Researcher: The target is an aspartyl/asparaginyl/proline hydroxylase domain-containing protein from an Actinomycetes bacterium.

Target sequence: MLRFFHAHESPDAWHANPGWQFFGPALLPSMHSIVQSYAMAEPEFPKAMFARLMPSAGITRHTDSAASNLLVHKIHVPVATTPDVQFEVAGEYFHLEVGHAYEVNNVVPHSALNPSNTPRVHFIFEVYDAALVREA

Starting minibinder: MSDEVRQIDEDAEALIEEAKESLERNPGSGKAIDEPGGIIKIDRSDPEKALEVLRDIIEVLRKLLEAL

Modelled complex:
């Protein structure tokens, strides 16, 4: 299940249903490629979005509380960022660089800050191995 | 055309070059989160493929912004 907002609807994230029909097929090969090393038997992608953090904006420290967050791998792919942009997880600070992809533990406290003059954009998606879930 | 689309178009090659330099400097080494600290860099053992994937994602973002 893919969610997108249009870029002008929210400074924190883009979620768009029904945009999946137009953009999902283009993104699926990329998501598969990014998590290839996980060697999942049946990877499924319940969410995908672009998250924009506007200049001088931040995301206050929080945890993602839904129980489904314990079942998925949360992946961040920086698309537009600057060295000043900080991502904080459990009291440690990181700059996530373009060209790389990261799995983020979003069930511990985390926050973000974009002190720069340009928008920071991450592509964010979730993945899990459906074969492991069905085996129960 | 929106200013965001124009900015993405103008910056795309610079972003790709920055990504190439970053991948050469810091290749991926991680998988699922097994580690304290809460973030793991995912293994991108094929840097050319990683750059192709980034370019594809940037193109999707550009098209999304044009649709606004």
């Amino acid at each position: 299940m893919l969610r997108f907002f249009h870029a002008h609807e929210s400074p924190d994230a883009w979620h768009a249903n029904p945009g999946w029909q137009f953009f999902g097929p283009a993104l699926l090969p990329s998501m598969h490629s990014i998590v290839q090393s996980y060697a999942m038997a049946e990877p499924e992608f319940p969410k995908a979005m672009f998250a924009r953090l506007m200049p001088s904006a931040g995301i206050t420290r929080h945890t993602d509380s839904a129980a489904s967050n314990l079942l998925v791998h949360k992946i961040h792919v920086p698309v537009a960022t600057t060295p000043d942009v900080q991502f904080e997880v459990a009291g440690e600070y990181f700059h996530l660089e373009v060209g790389h992809a990261y799995e983020v533990n979003n069930v511990v406290p985390h926050s973000a800050l974009n002190p720069s003059n340009t928008p920071r954009v991450h592509f964010i998606f979730e993945v899990y191995d459906a074969a492991l879930v069905r085996e129960a | 055309m929106s200013d965001e689309v124009r900015q993405i178009d103008e910056d795309a090659e610079a972003l790709i070059e920055e990504a190439k330099e970053s991948l050469e400097r810091n290749p991926g080494s991680g998988k699922a989160i097994d580690e304290p600290g809460g973030i793991i860099k995912i293994d991108r053992s094929d840097p050319e493929k990683a750059l192709e994937v980034l370019r594809d994602i940037i193109e999707v973002l550009r098209k999304l912004l044009e649709a606004l």

Modeller: Every structure and binding effect discussed here is computed rather than measured.

Researcher: What does the first step, L65I in the binder's second helix, do?

Modeller: Predicted affinity is about the same. Neither leucine nor isoleucine makes lasting contact with the target here, which may be why their different branching matters little. The starting design stays.

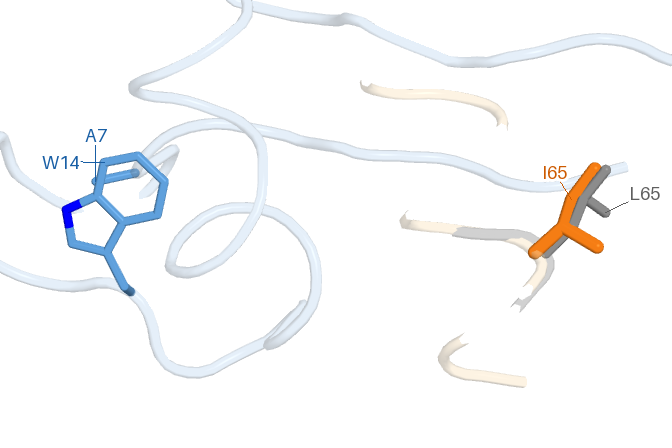
L65I near target A7 and W14, with the old side chain gray, the new one orange and target residues blue. These views use one predicted model apiece and draw its polar contacts as dashes; the text follows the consensus of the predictions, so the two can differ.

Researcher: And P36K, in a binder loop?

Modeller: Predicted affinity is higher. Proline has no stable partner, whereas lysine lies against target A90, probably using its hydrocarbon stem. Binder I33 and D34 also settle onto target F94, suggesting a better-fitting loop. This becomes the best design so far.

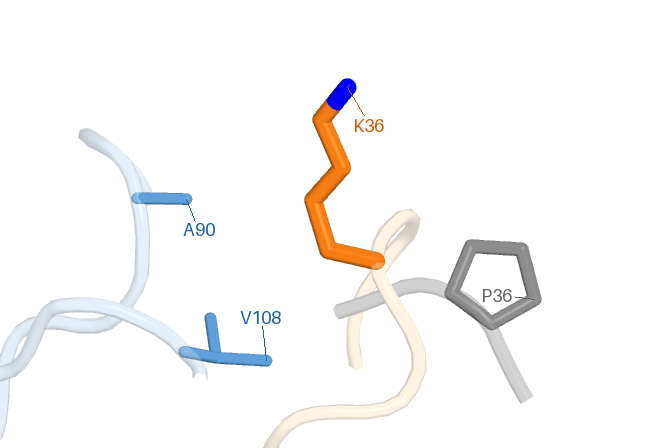
P36K with target A90 and V108.

Researcher: What about I40K, in the binder's strand?

Modeller: It lowers predicted affinity, so I40 stays. Both residues form a backbone hydrogen bond with target E103, but only isoleucine also packs against it. Lysine forms no salt bridge to compensate.

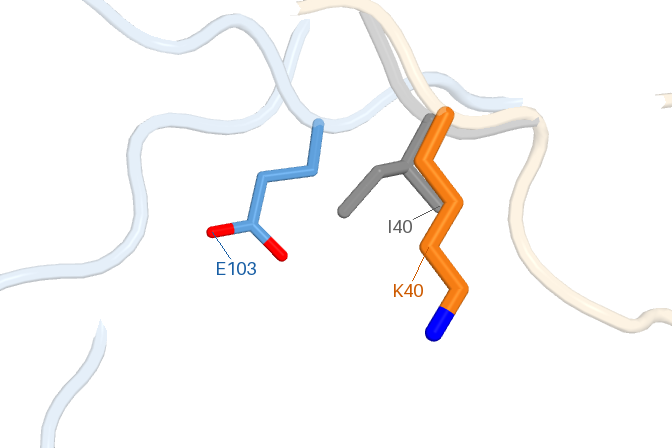
I40K beside target E103.

Researcher: How does L54F in the second helix fare?

Modeller: Predicted affinity rises, and the mutation is carried forward. Leucine touches target V98, while phenylalanine also reaches V79 and G99, so the larger ring seems to cover this nonpolar patch better. Binder L15 and E18 also gain contact with target A80 and V98, respectively.

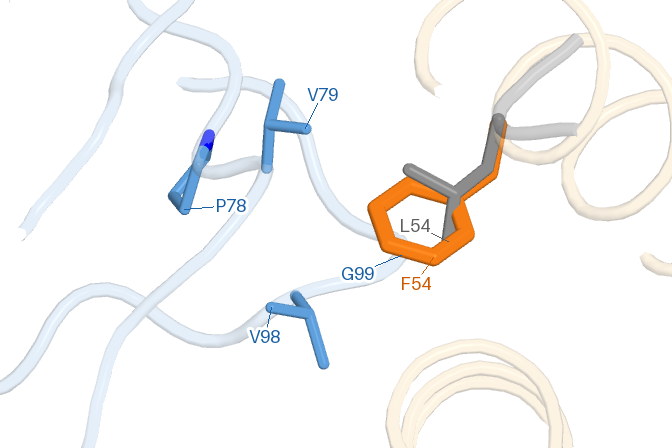
L54F with target P78, V79, V98 and G99.

Researcher: What happens with I33A in the loop?

Modeller: Predicted affinity is lower than for the best design so far. Isoleucine rests on target F94, but alanine loses that contact, as does neighbouring binder D34. The larger side chain may help hold the loop against the ring.

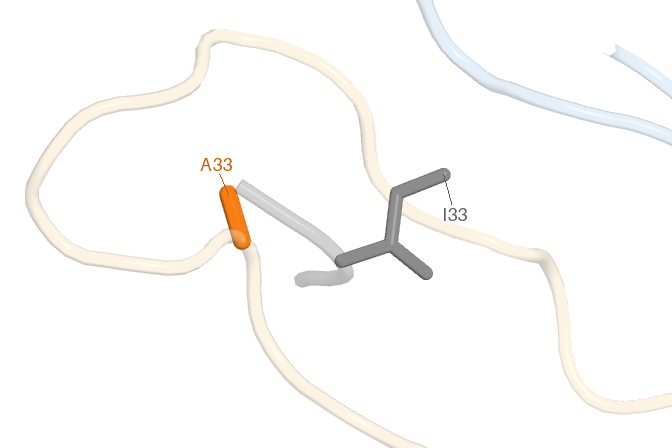
I33A, with the old binder overlaid on the new pose.

Researcher: And D34R next door?

Modeller: That gives lower predicted affinity too. Aspartate touches target F94 and sits near the similarly charged E92, while arginine forms a salt bridge with target E103. The charges look better matched, but binder I33 leaves target F94 and binder E35 loses its backbone hydrogen bond to target E92, which may cost more.

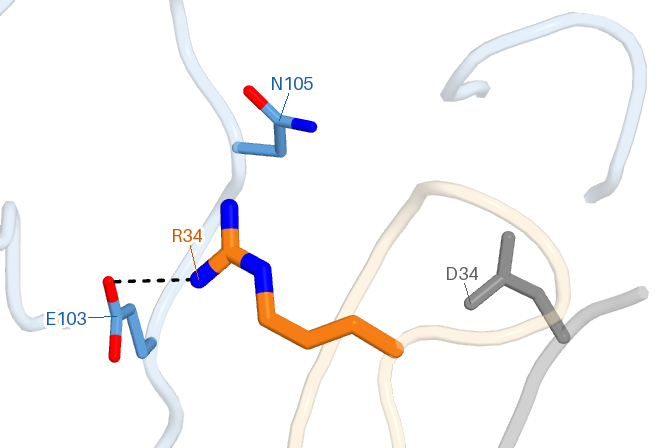
D34R with target E103 and N105, the old binder overlaid on the new pose.

Researcher: What does the loop mutation P27A do?

Modeller: Predicted affinity drops. Proline only grazes target H100, and alanine has no lasting contact. Adjacent binder N26 loses its backbone hydrogen bond to that histidine, so proline's rigidity may help shape the loop.

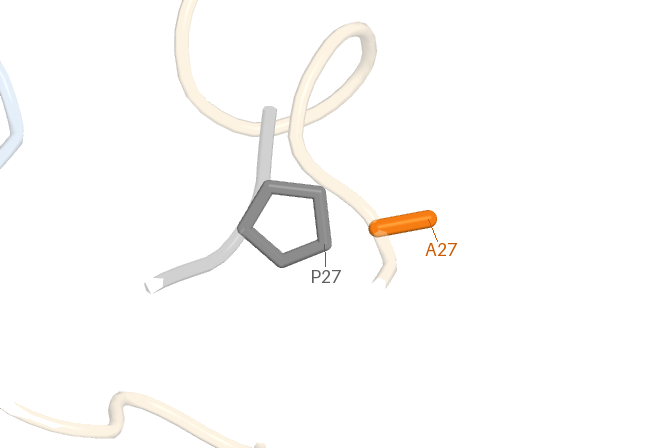
P27A, with the old binder overlaid on the new pose.

Researcher: How about I33A+D34R+K63E, spanning the loop and second helix?

Modeller: Predicted affinity is far lower. Both mutated loop residues lose target F94, while binder position 63 merely brushes target F23 with either charge. Each loop mutation is unfavorable alone, but the share of K63E cannot be separated.

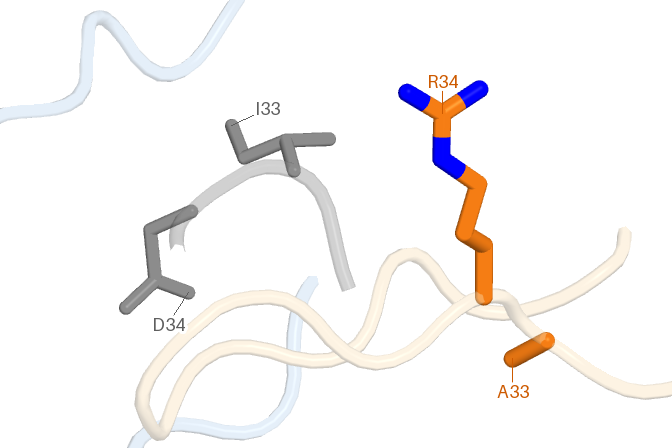
D34R and I33A, with the old binder overlaid on the new pose.

Researcher: And L15A, in the first helix?

Modeller: The result is lower predicted affinity, so L15 stays. Leucine packs against target A80, whereas alanine only skims V79 and V98. A methyl group is probably too small to fill the space.

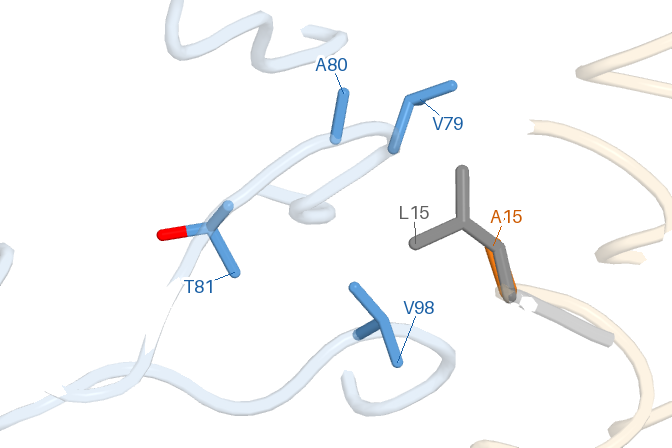
L15A with target V79, A80, T81 and V98.

Researcher: What comes of D56N+L61F+L64F, all in the second helix?

Modeller: Predicted affinity is higher, making this the best design so far. Where binder D56 hardly meets target S30, asparagine hydrogen-bonds to it and to the backbone of target A26. Binder F61 keeps target F50 and V121 and adds V79. Binder F64 keeps target F23 and F50 and adds L2 and F4. Aromatic rings plausibly suit this hydrophobic surface, but this step cannot apportion the credit.

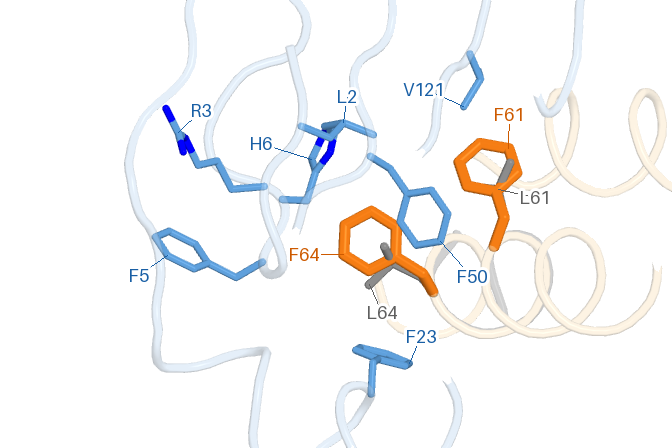
L64F and L61F amid target L2, F23, F50 and V121.

Researcher: What about K41F in the strand?

Modeller: Predicted affinity falls sharply. Both side chains lie against target H100 and Y102, but phenylalanine cannot keep lysine's salt bridge with target E97. Binder I33 and D34 also come off target F94, so the cost may extend beyond the lost charge.

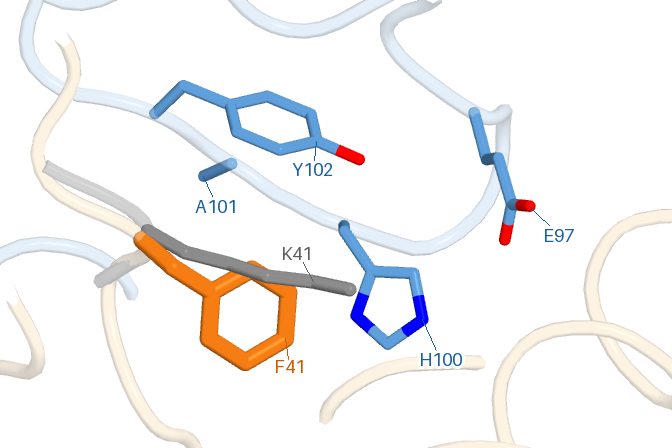
K41F with target E97, H100, A101 and Y102.

Researcher: And F64L, restoring leucine in the second helix?

Modeller: Predicted affinity is much lower, which shows that binder F64 matters in this design. Leucine still touches target L2, F4, F23 and F50, so the partners alone don't explain it. The ring may fit more snugly among those aromatic side chains.

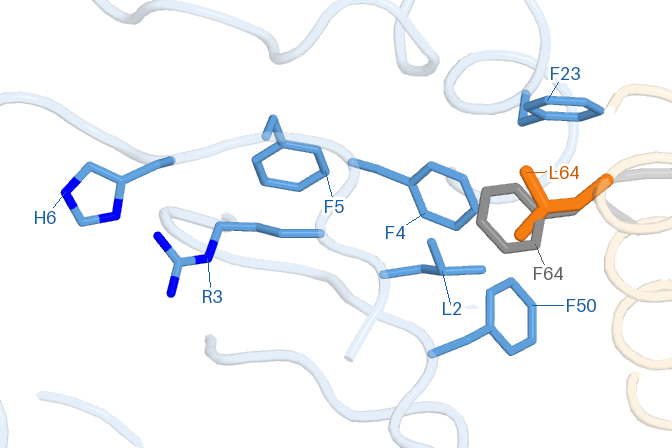
F64L amid target L2, F4, F23 and F50.

Researcher: What does K36S do in the loop?

Modeller: It leaves predicted affinity far lower. Serine, like the original proline, fails to engage target A90, and binder E35 comes away from target E92. Lysine's reach appears to help seat the loop.

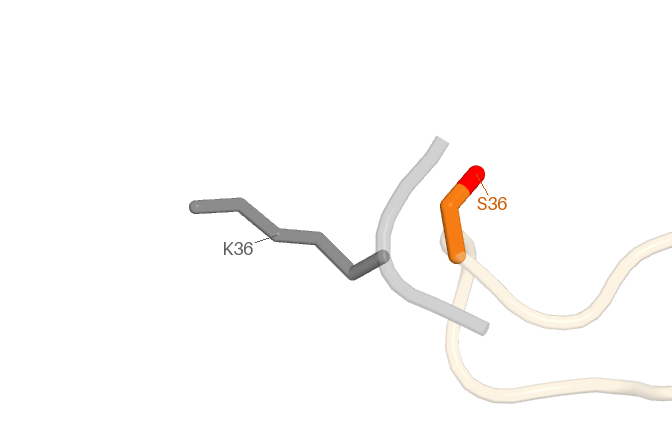
K36S, with the old binder overlaid on the new pose.

Researcher: And G38N, just before the strand?

Modeller: Predicted affinity is essentially unchanged, so glycine stays. Asparagine keeps the backbone pairing with target N105, adds a hydrogen bond to it, and touches target V89, N105 and V108. The extra contacts bring no clear gain, perhaps because burying an amide costs its bonds to water.

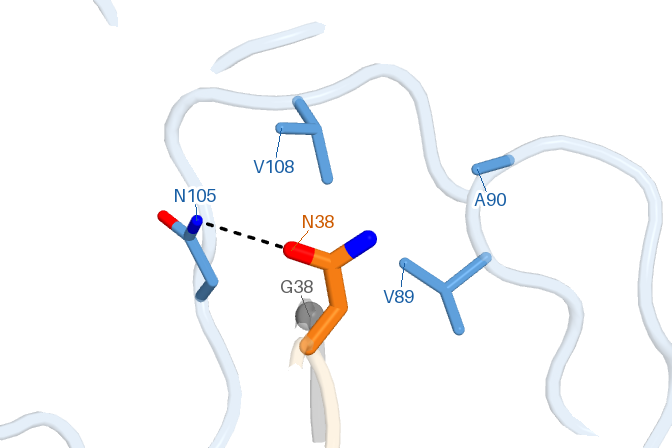
G38N with target V89, A90, N105 and V108.

Researcher: How do the loop mutations I33A+G38N+R44F fare together?

Modeller: Predicted affinity is far lower. Binder A33 still touches target F94, binder N38 again bonds to target N105, and position 44 meets target I34 as either residue. Elsewhere, binder D34, I39 and K41 lose target F94, F87 and E97, respectively. I33A is a plausible contributor, but the effect of R44F is not isolated.

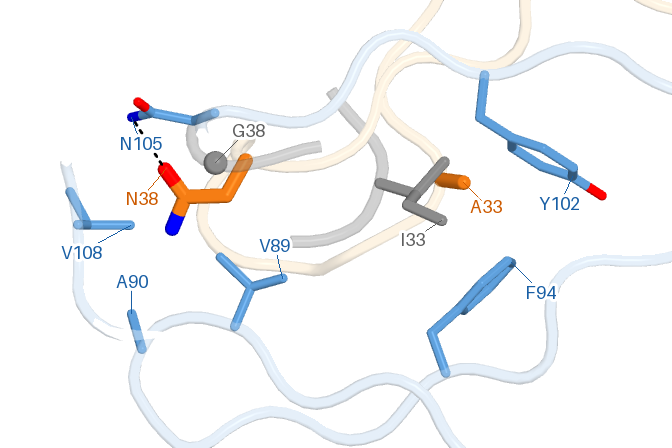
G38N and I33A with target V89, F94, Y102 and N105.

Researcher: What about K49L in the second helix?

Modeller: Predicted affinity goes down. Either side chain only brushes target S33, and binder F64 gains contact with target A16, so the contacts don't account for the decline.

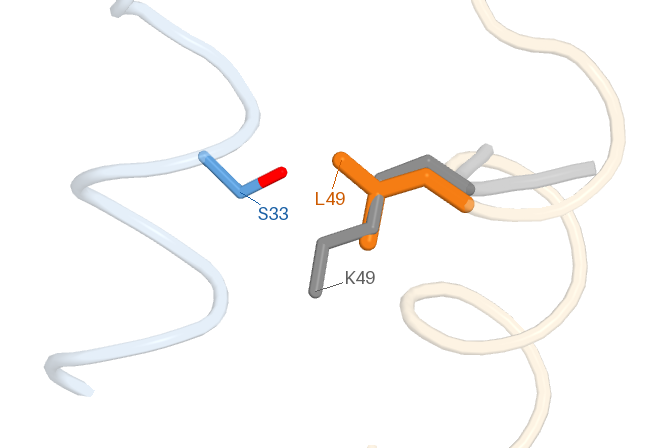
K49L beside target S33.

Researcher: What does I33A alone do, now that the design carries D56N+L61F+L64F?

Modeller: Here predicted affinity is much lower. Alanine again loses target F94, and binder E35 loses its hold on target E92. That supports reading isoleucine as a hydrophobic anchor for the loop.

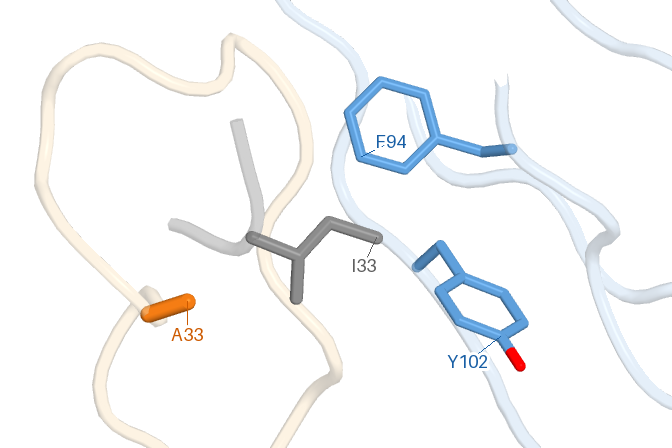
I33A with target F94 and Y102.

Researcher: And D34R alone on that same design?

Modeller: Predicted affinity drops steeply. Arginine gives up aspartate's contact with target F94 and this time finds no stable partner. Binder I33 and E35 again lose their links to target F94 and E92, so removing an apparent repulsion seems to unseat the loop.

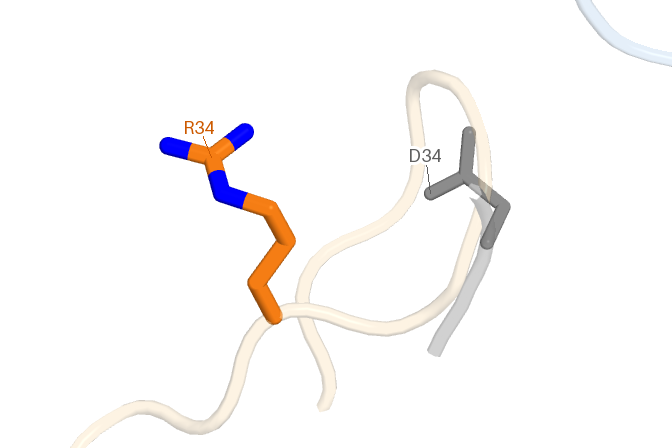
D34R, with the old binder overlaid on the new pose.

Researcher: What happens with L23I in the first helix?

Modeller: Predicted affinity stays about level, and leucine is retained. Isoleucine keeps target G99 but loses H100, while binder D43 gains a hydrogen bond with target S37, possibly compensating. Binder K41 also loses its salt bridge with target E97, which cautions against blaming the K41F result on that bridge alone.

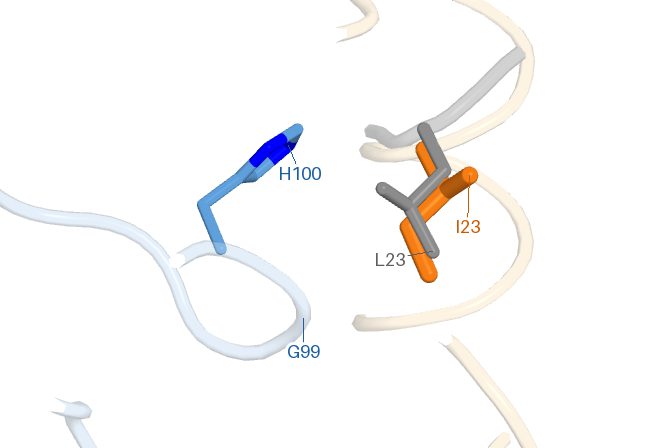
L23I with target G99 and H100.

Researcher: Which design is best overall?

Modeller: The one carrying P36K+L54F+D56N+L61F+L64F. Its predicted affinity is far higher than the starting design's, and its interface is modelled with confidence.

Final sequence: MSDEVRQIDEDAEALIEEAKESLERNPGSGKAIDEKGGIIKIDRSDPEKALEVFRNIIEVFRKFLEAL

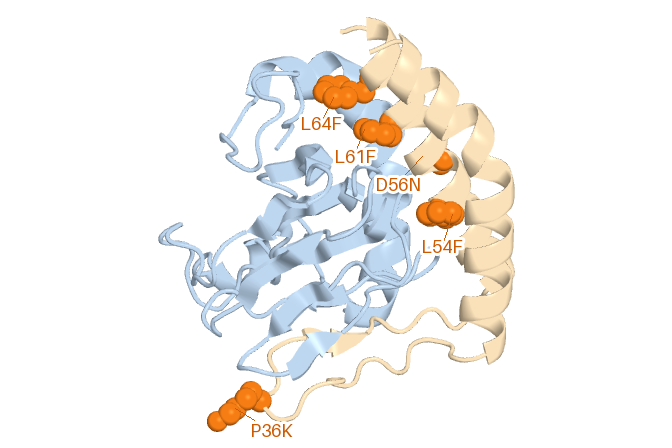
The final complex, with the target pale blue, the binder pale orange and side chains that differ from the start as orange spheres.

Researcher: What does this target want from a binder?

Modeller: The predictions favor large hydrophobic side chains on the second helix: F54 against target V79, V98 and G99, and F64 against target L2, F4, F23 and F50. Binder F61 and the hydrogen-bonding N56 belong to a favorable combination, though neither is assessed alone. On the first helix, leucine is preferred to alanine at position 15.

Along the strand, they favor backbone pairing with target A101, E103 and N105, with branched I40 and long, positive K41 on the binder. Binder I39 and I42 pack broadly there, though they are never varied. In the preceding loop, they favor keeping P27, holding I33 and D34 against target F94, and reaching target A90 with K36.

They disfavor shrinking binder positions 15, 33, 36 or 64, swapping K41 or K49 for the hydrophobic residues tried, and placing a positive charge at 34 or 40, even with target glutamates nearby.